Designing a minibinder against an Alistipes glycosyl transferase family 1 domain-containing protein

Target sequence: MLRILFSGVDWERKGGEIAVDTVMQLNAAGIRATLYVAGIKDLPQKHRDNPHVKNIGFLNKNIPEQYHQYVQLWQQADILLLPTRAECAGIVYCEAAAYGIPVFTTDTGGIANYVVNGVNGYRLPLTGTGADFANKIKECICKQELPRLSENARRLYKEKLSWPAWSSRFAEIVETYSERENQI

Starting binder: DDDDDSEEKKKFIKDLKGLLSELQFLIENEEDEEEEYKGKKVAEKFFKAIKAILNEEEIEEVFAL

Here is the predicted structure of the unmutated complex.
């Protein structure tokens, strides 16, 4: 059973329909998969009885029982599938790295800062369909890539998500922008 | 009237959104009380720095999810 996590608050913006189509395509191809949907308040009616879609709902991390559920959800996930239409917040990608979860997502916004093709996941074009995502995931499974992507995700987490590394990148970004503005 | 300045600011705002997401993650996942305090001080420096560089509308864009 492949456990696919989808996390977000805006169903359409995060590509919820593409995510459902992906899991349906995987099951049709003989790969038993379940989509776990976290953060969505109201799952569209047409998906509520889908046996391949489990609506987790919103988990408030400030409530200990819900925080425990949140941790278990991430610990049990095999992949993060987030075929987002636009992305400007990267916390979900940081979480995937921390839990060693390969990411299948779209190539938009600043996502390339978090997901590197062939290293910790794949970024497909914005035109990517559920079939395109399913084919990429199937390819990774057939080539036994998921363990390697998982190990790389953990390595990227250790290299990027520490207070010294963050502070260094922040200083560099601010200094570069300030120096360019002063030269003009 | 140079659109290159607008593009540089757009890139800067995009980079700050990435940094903010990582900052939120680091703060939320810090279990050591002393490191949590240091993280909150880093967050204060981040907000002070962006307020010194960006106007209110641009700051709101950085925090848009």
């Amino acid at each position: 059973m492949l456990r696919i996590l989808f996390s977000g608050v805006d169903w359409e913006r995060k590509g919820g329909e593409i995510a459902v189509d992906t899991v349906m395509q995987l099951n049709a191809a003989g790969i038993r998969a379940t989509l776990y949907v976290a953060g969505i308040k109201d799952l569209p009616q047409k998906h509520r009885d889908n046996p391949h879609v489990k609506n987790i709902g919103f988990l408030n991390k400030n409530i200990p029982e819900q925080y425990h559920q949140y941790v278990q959800l991430w610990q049990q996930a095999d992949i993060l599938l987030l075929p987002t239409r636009a992305e400007c917040a990267g916390i979900v990608y940081c979480e995937a790295a921390a839990y060693g979860i390969p990411v299948f997502t779209t190539d938009t916004g600043g996502i390339a800062n978090y997901v590197v093709n062939g290293v910790n996941g794949y970024r497909l074009p914005l035109t990517g369909t559920g079939a395109d995502f399913a084919n990429k995931i199937k390819e990774c499974i057939c080539k036994q890539e998921l363990p390697r992507l998982s190990e790389n995700a953990r390595r990227l987490y250790k290299e990027k998500l520490s207070w010294p590394a963050w502070s260094s990148r922040f200083a560099e970004i601010v200094e570069t922008y300030s120096e360019r503005e002063n030269q003009i | 009237d140079d659109d290159d300045d607008s593009e540089e600011k757009k890139k800067f705002i995009k980079d700050l959104k990435g940094l903010l997401s990582e900052l939120q993650f680091l703060i939320e996942n810090e279990e050591d009380e002393e490191e949590e305090y240091k993280g909150k001080k880093v967050a204060e420096k981040f907000f002070k720095a962006i307020k010194a560089i960006l106007n209110e509308e641009e700051i709101e864009e950085v925090f848009a999810l």

Every structure and outcome here reflects how a predictive model saw the interface, and none was measured in a lab.

1. The first candidate carried E22N, K45I and I53T. In the binder's first helix, E22 lay against target C94, Y114, L161 and W166, hydrogen-bonding to Y114 and forming a salt bridge with R169. In the second helix, K45 grazed target F170 and I53 met Y177. The set was expected to hurt, and no reliable binding pose emerged. Shorter, neutral asparagine could not have kept the salt bridge, though any of the substitutions may have contributed.

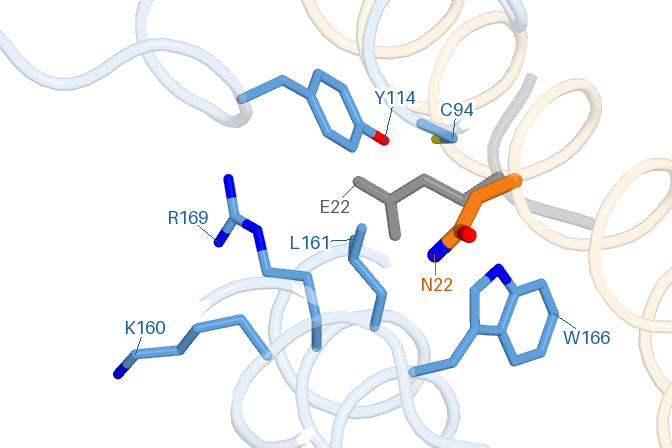
E22N near target Y114, W166 and R169, with the old side chain gray, the new one orange and target residues blue. Throughout, dashed lines are the polar contacts of just the one model drawn; some don't hold up in repeat predictions, and the text doesn't count them.

2. Next came E22P, L23F and F46I. Binder L23 touched target W163 and W166, while F46 reached W166 and F170 from the second helix. This was also expected to hurt, leaving the binder's placement uncertain. Proline lacks the backbone NH that a helix needs, so it plausibly distorted the helix at the interface.

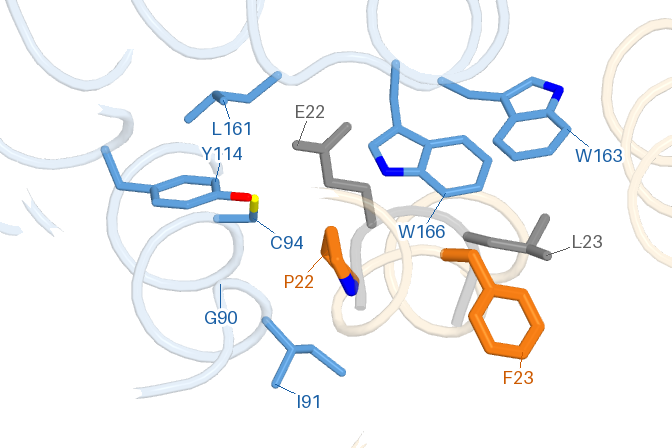
E22P and L23F near target Y114, L161, W163 and W166.

3. E22D shortened the acid that paired with target R169. It came with I27S and G39D, where binder I27 rested on target W163 and G39 barely reached it. The prediction was that they would hurt, with no dependable pose. Aspartate may have fallen short of glutamate's partners, and the other substitutions put polar groups beside a large hydrophobic ring.

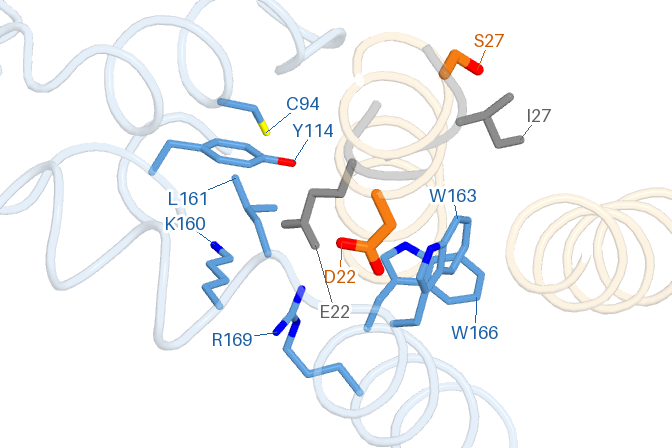
E22D and I27S, overlaid on the earlier pose, near target Y114, W163 and R169.

4. This candidate combined E22P with F25S and E30P. Beside E22's site, binder F25 sat among target I91, C94, E95, A98, Y157 and L161, and loop residue E30 hydrogen-bonded to W163. These substitutions were expected to hurt, and the complex could not be modelled with confidence. Serine would leave the phenyl ring's space largely empty, while the prolines would constrain the backbone.

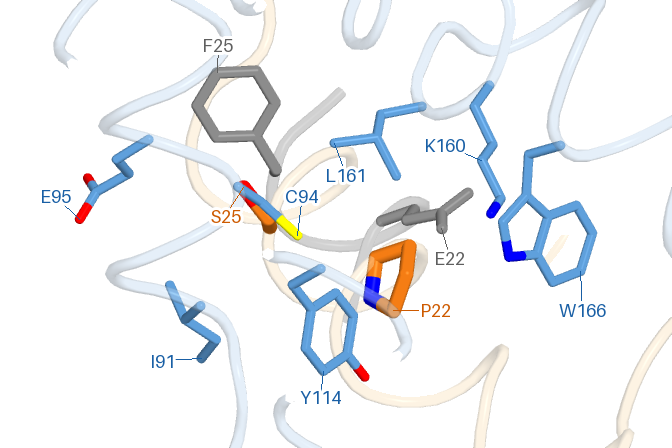
E22P and F25S near target I91, C94, E95 and L161.

5. E8I, L23E, L26F and L65N were tried together. Binder E8 formed a salt bridge with target R180, L23 and L26 covered W163 and W166, and L26 also met L161 and S162. Terminal L65 only brushed A89. The candidate was expected to hurt and gave no trustworthy pose. A charge against the tryptophans was one likely problem, along with the removal of E8's charge.

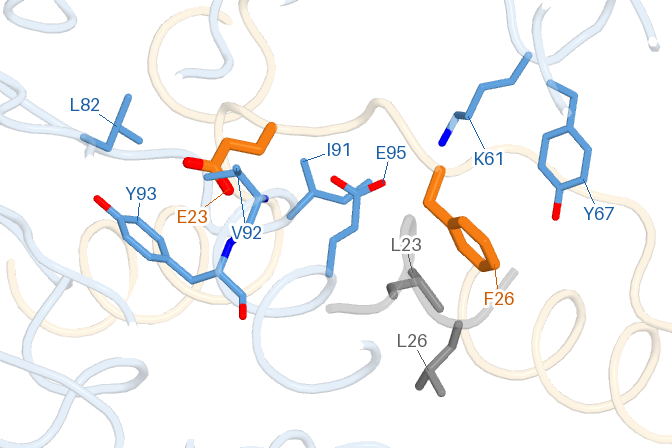
L26F and L23E, overlaid on the earlier pose, with target K61, Y67, I91 and E95.

6. The substitutions here were L16E, E22L, E30R and G39D. Binder L16 and G39 lay at the fringes of target F170 and W163, respectively, while E22 and E30 hydrogen-bonded to Y114 and W163. Again the set was expected to hurt, with the pose unresolved. New acids beside aromatic surfaces may have mattered as much as the loss of either glutamate.

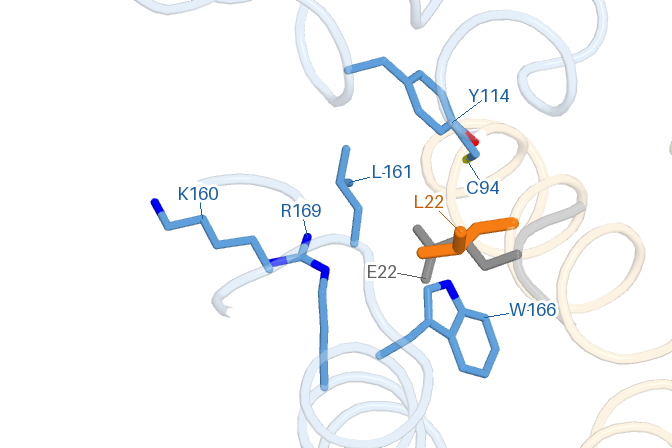
E22L near target C94, Y114, W166 and R169.

7. E8Y, L19W, E22D and E35L followed. Binder L19 nestled among target W166, R169, F170 and I173. E8 and E22 paired with R180 and R169, and E35 skimmed W163. The combination was expected to hurt, and no convincing pose was found. Tryptophan may have been too large for the leucine's site, although both salt-bridging residues changed too.

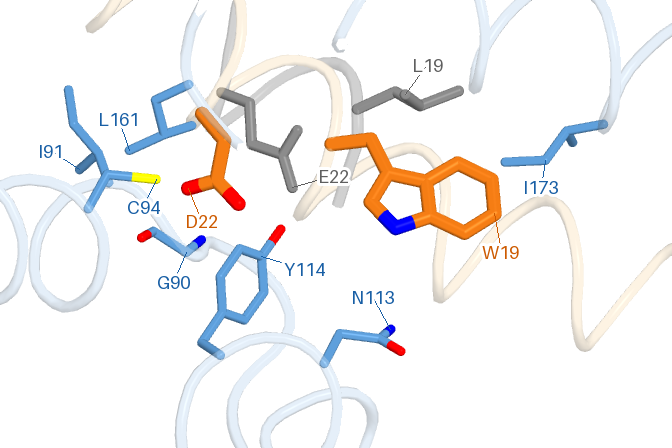
E22D and L19W, overlaid on the earlier pose, near target Y114, L161 and I173.

8. This candidate made D15E, G18Y, L26M and E28Q, all in the first helix. Binder D15 touched target I173, G18 offered a backbone hydrogen bond to Y114, L26 covered L161 through W163 plus W166, and E28 paired with K61. The set was expected to help greatly and became the baseline. Y18 lay against target E87, G110 and Y114, hydrogen-bonding to E87 and the G110 backbone. E15 and M26 kept their predecessors' partners, Q28 barely reached K61, and binder S21 loosened from G90. Tyrosine probably filled space that glycine had left open and steadied the helix, but its share was not isolated.

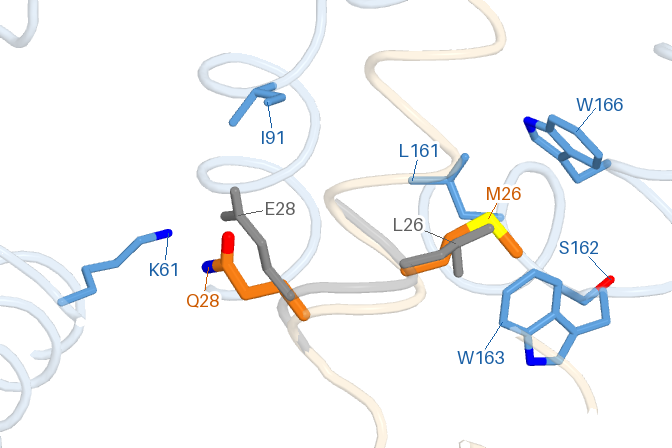
L26M and E28Q near target K61, L161, W163 and W166.

9. S21T, E22V and K38T were made on that baseline. Binder S21 skimmed target A89, G90 and I91, E22 still bonded to Y114 and R169, and K38 had no lasting contact. The candidate was expected to make little difference and was not kept. T21 hydrogen-bonded to target Y114, V22 rested on L161 and W166, and binder E15 picked up R169. Y18 lost its hydrogen bonds but met target N113. Neighbors apparently took over E22's polar roles, so glutamate was dispensable in this setting.

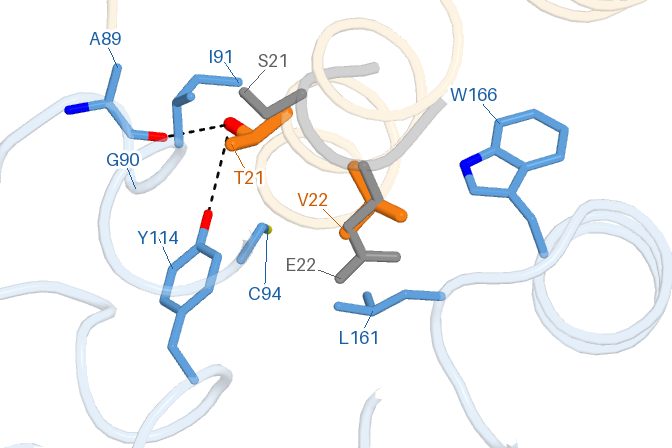
E22V and S21T near target G90, Y114, L161 and W166.

10. Next were E30K, K38T and L65Q. Binder E30 leaned on target W163 from the loop, whereas K38 and L65 had no consistent partners. These were expected to help, and all entered the baseline. K30 stayed on W163, T38 joined it, and Q65 remained free. The extra coverage may have contributed, as may the lower charge repulsion in a glutamate-rich loop. T38 had made no such contact in the previous candidate, so its role seemed to depend on context.

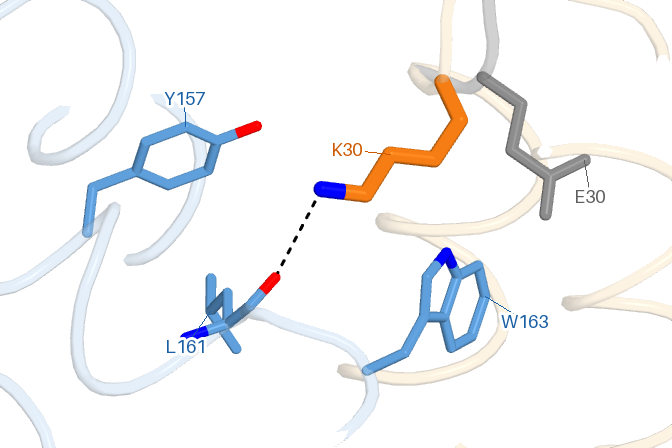
E30K near target Y157, L161 and W163.

11. This candidate carried D3S, K14E, S21T and M26L. Binder D3 had no regular partner, K14 formed a salt bridge with target E87, S21 bonded to the G90 backbone, and M26 spanned L161, S162, W163 and W166. The set was expected to hurt. E14 lost contact, T21 touched target A89, G90 and I91 without the hydrogen bond, and L26 missed L161. Binder Y18 also lost Y114 and its bond to G110. Reversing the charge near E87 may have unsettled this side of the interface.

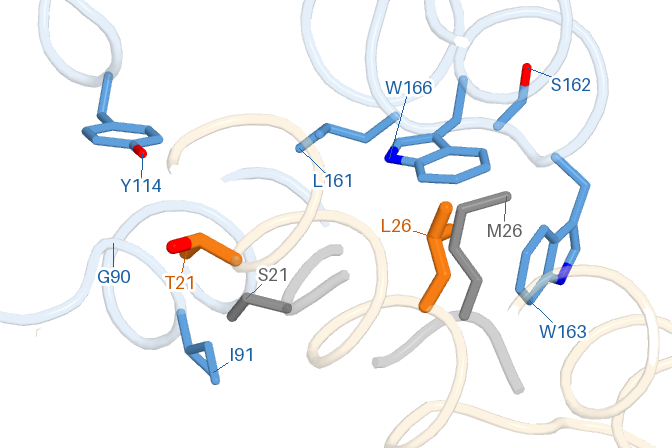
M26L and S21T near target G90, I91, L161 and W163.

12. E8P, F12Y and K30R came next. Binder E8 met target Y177 and paired with R180, F12 lay across I173, V174 and Y177, and K30 touched W163. Together they were expected to hurt badly. P8 and R30 barely reached R180 and W163, respectively, and Y12 kept only Y177. Proline removed a salt bridge and probably disturbed the helix, while tyrosine's hydroxyl may have suited the aliphatic patch poorly.

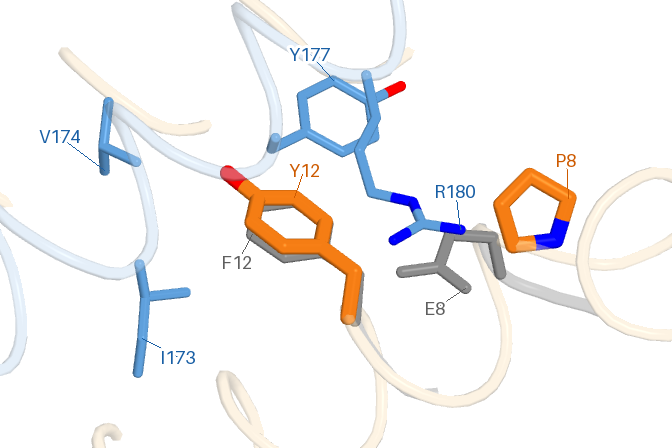
F12Y and E8P near target I173, V174, Y177 and R180.

13. The substitutions were K9W, S21W and F25Y. Binder K9 touched target Y177, S21 bonded to the G90 backbone, and F25 occupied its site around C94. The larger side chains were expected to hurt. W9 kept Y177, W21 touched only A89, and Y25 lost I91 and L161. Extra bulk at 21 or 25 likely kept the helix from seating as closely.

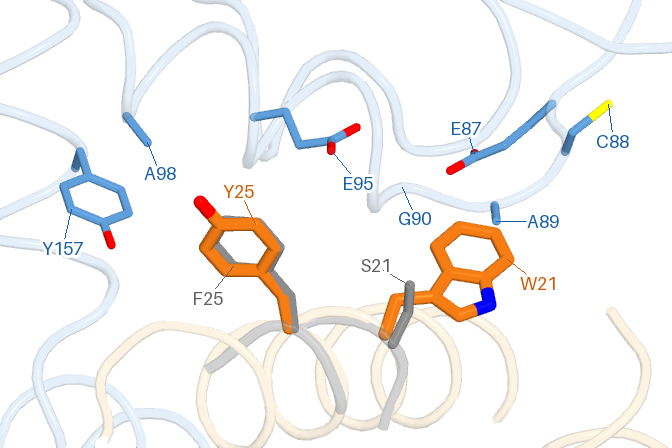
F25Y and S21W near target A89, G90, E95 and Y157.

14. Y18F, F46M and Q65N were combined. Binder Y18 hydrogen-bonded to target E87 and G110, F46 rested on W166 and F170, and Q65 had no stable contact. The prediction was that this would hurt. F18 touched C88 and G110 but lost the hydrogen bonds and Y114. M46 kept the same partners, N65 stayed free, and binder E35 and T38 left W163 as Y37 arrived. The missing hydroxyl was a plausible cause, though methionine may also have covered the aromatic rings less well.

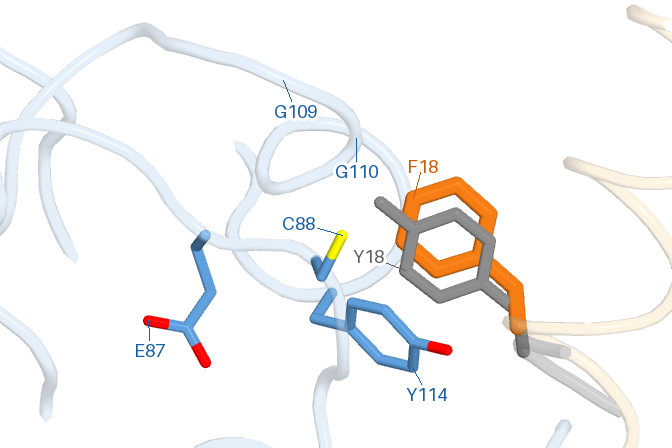
Y18F near target E87, C88, G110 and Y114.

15. This candidate made K9R, K14N and Y18T. Binder K9 lay on target Y177, K14 paired with E87, and Y18 bridged E87, G110 and Y114. It too was expected to hurt. R9 hydrogen-bonded to Y177, but N14 lost contact and T18 retained only Y114. Neither shorter residue reached E87, which probably outweighed the new bond.

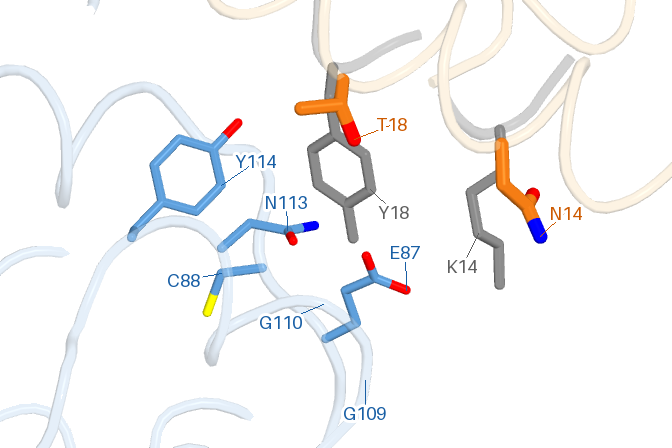
Y18T and K14N near target E87, G110 and Y114.

16. E22V, V42S and I53Y were tried together. Binder E22 bonded to target Y114 and R169, V42 touched W163 and W166, and I53 met Y177. The set was expected to help and became the baseline. V22 sat on L161 and W166 while binder E15 again took over R169, and S42 kept both tryptophans. Y53 spread across target V174, Y177 and S178. Since E22V had appeared in an unchanged outcome before, the broader reach of Y53 was an appealing explanation, but it was never tested alone.

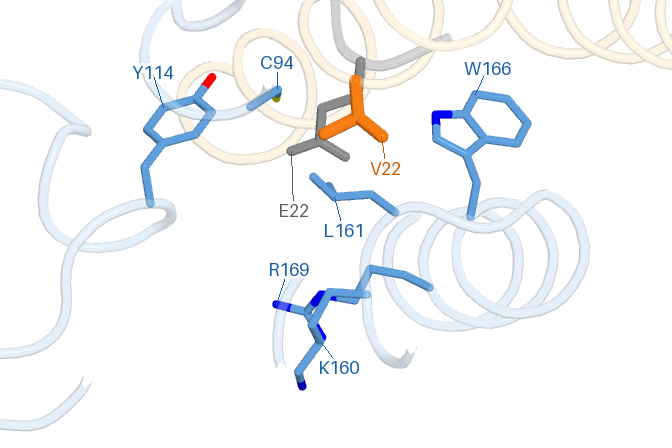
E22V near target Y114, L161, W166 and R169.

That last candidate was the best overall, with a confidently modelled interface and a large predicted improvement on the start. It carried D15E, G18Y, E22V, L26M, E28Q, E30K, K38T, V42S, I53Y and L65Q.

Final binder: DDDDDSEEKKKFIKELKYLLSVLQFMIQNKEDEEEEYTGKKSAEKFFKAIKAYLNEEEIEEVFAQ

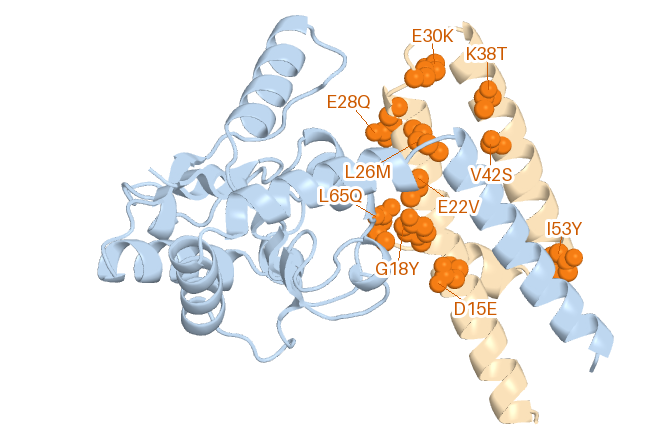
The final complex, with the target pale blue, the binder pale orange and side chains that differ from the start as orange spheres.

The predictions favored hydrophobic cover along the target's W163, W166, F170, I173 and Y177. Binder F12, L19, L23, M26 and F46 supplied most of it, Y53 extended it, and F25 sat against target C94, E95 and Y157. Small polar residues at binder 38 and 42 were accepted beside W163.

On the other flank, the favored designs had tyrosine at binder 18 against target Y114, although its early hydrogen bonds did not persist, and a small serine at 21 by G90. Valine worked at binder 22 when E15 could pair with target R169. The charged edges favored acids near target R180 (binder D5 and E8) and lysines near E87 (binder K14, with K17 making the final salt bridge).

The predictions argued against prolines in the first helix, new acids facing the aromatic patch, much larger residues at binder 19 or 21, and loss of the lysine at 14. Because substitutions always came in groups, these preferences remained inferences about each position.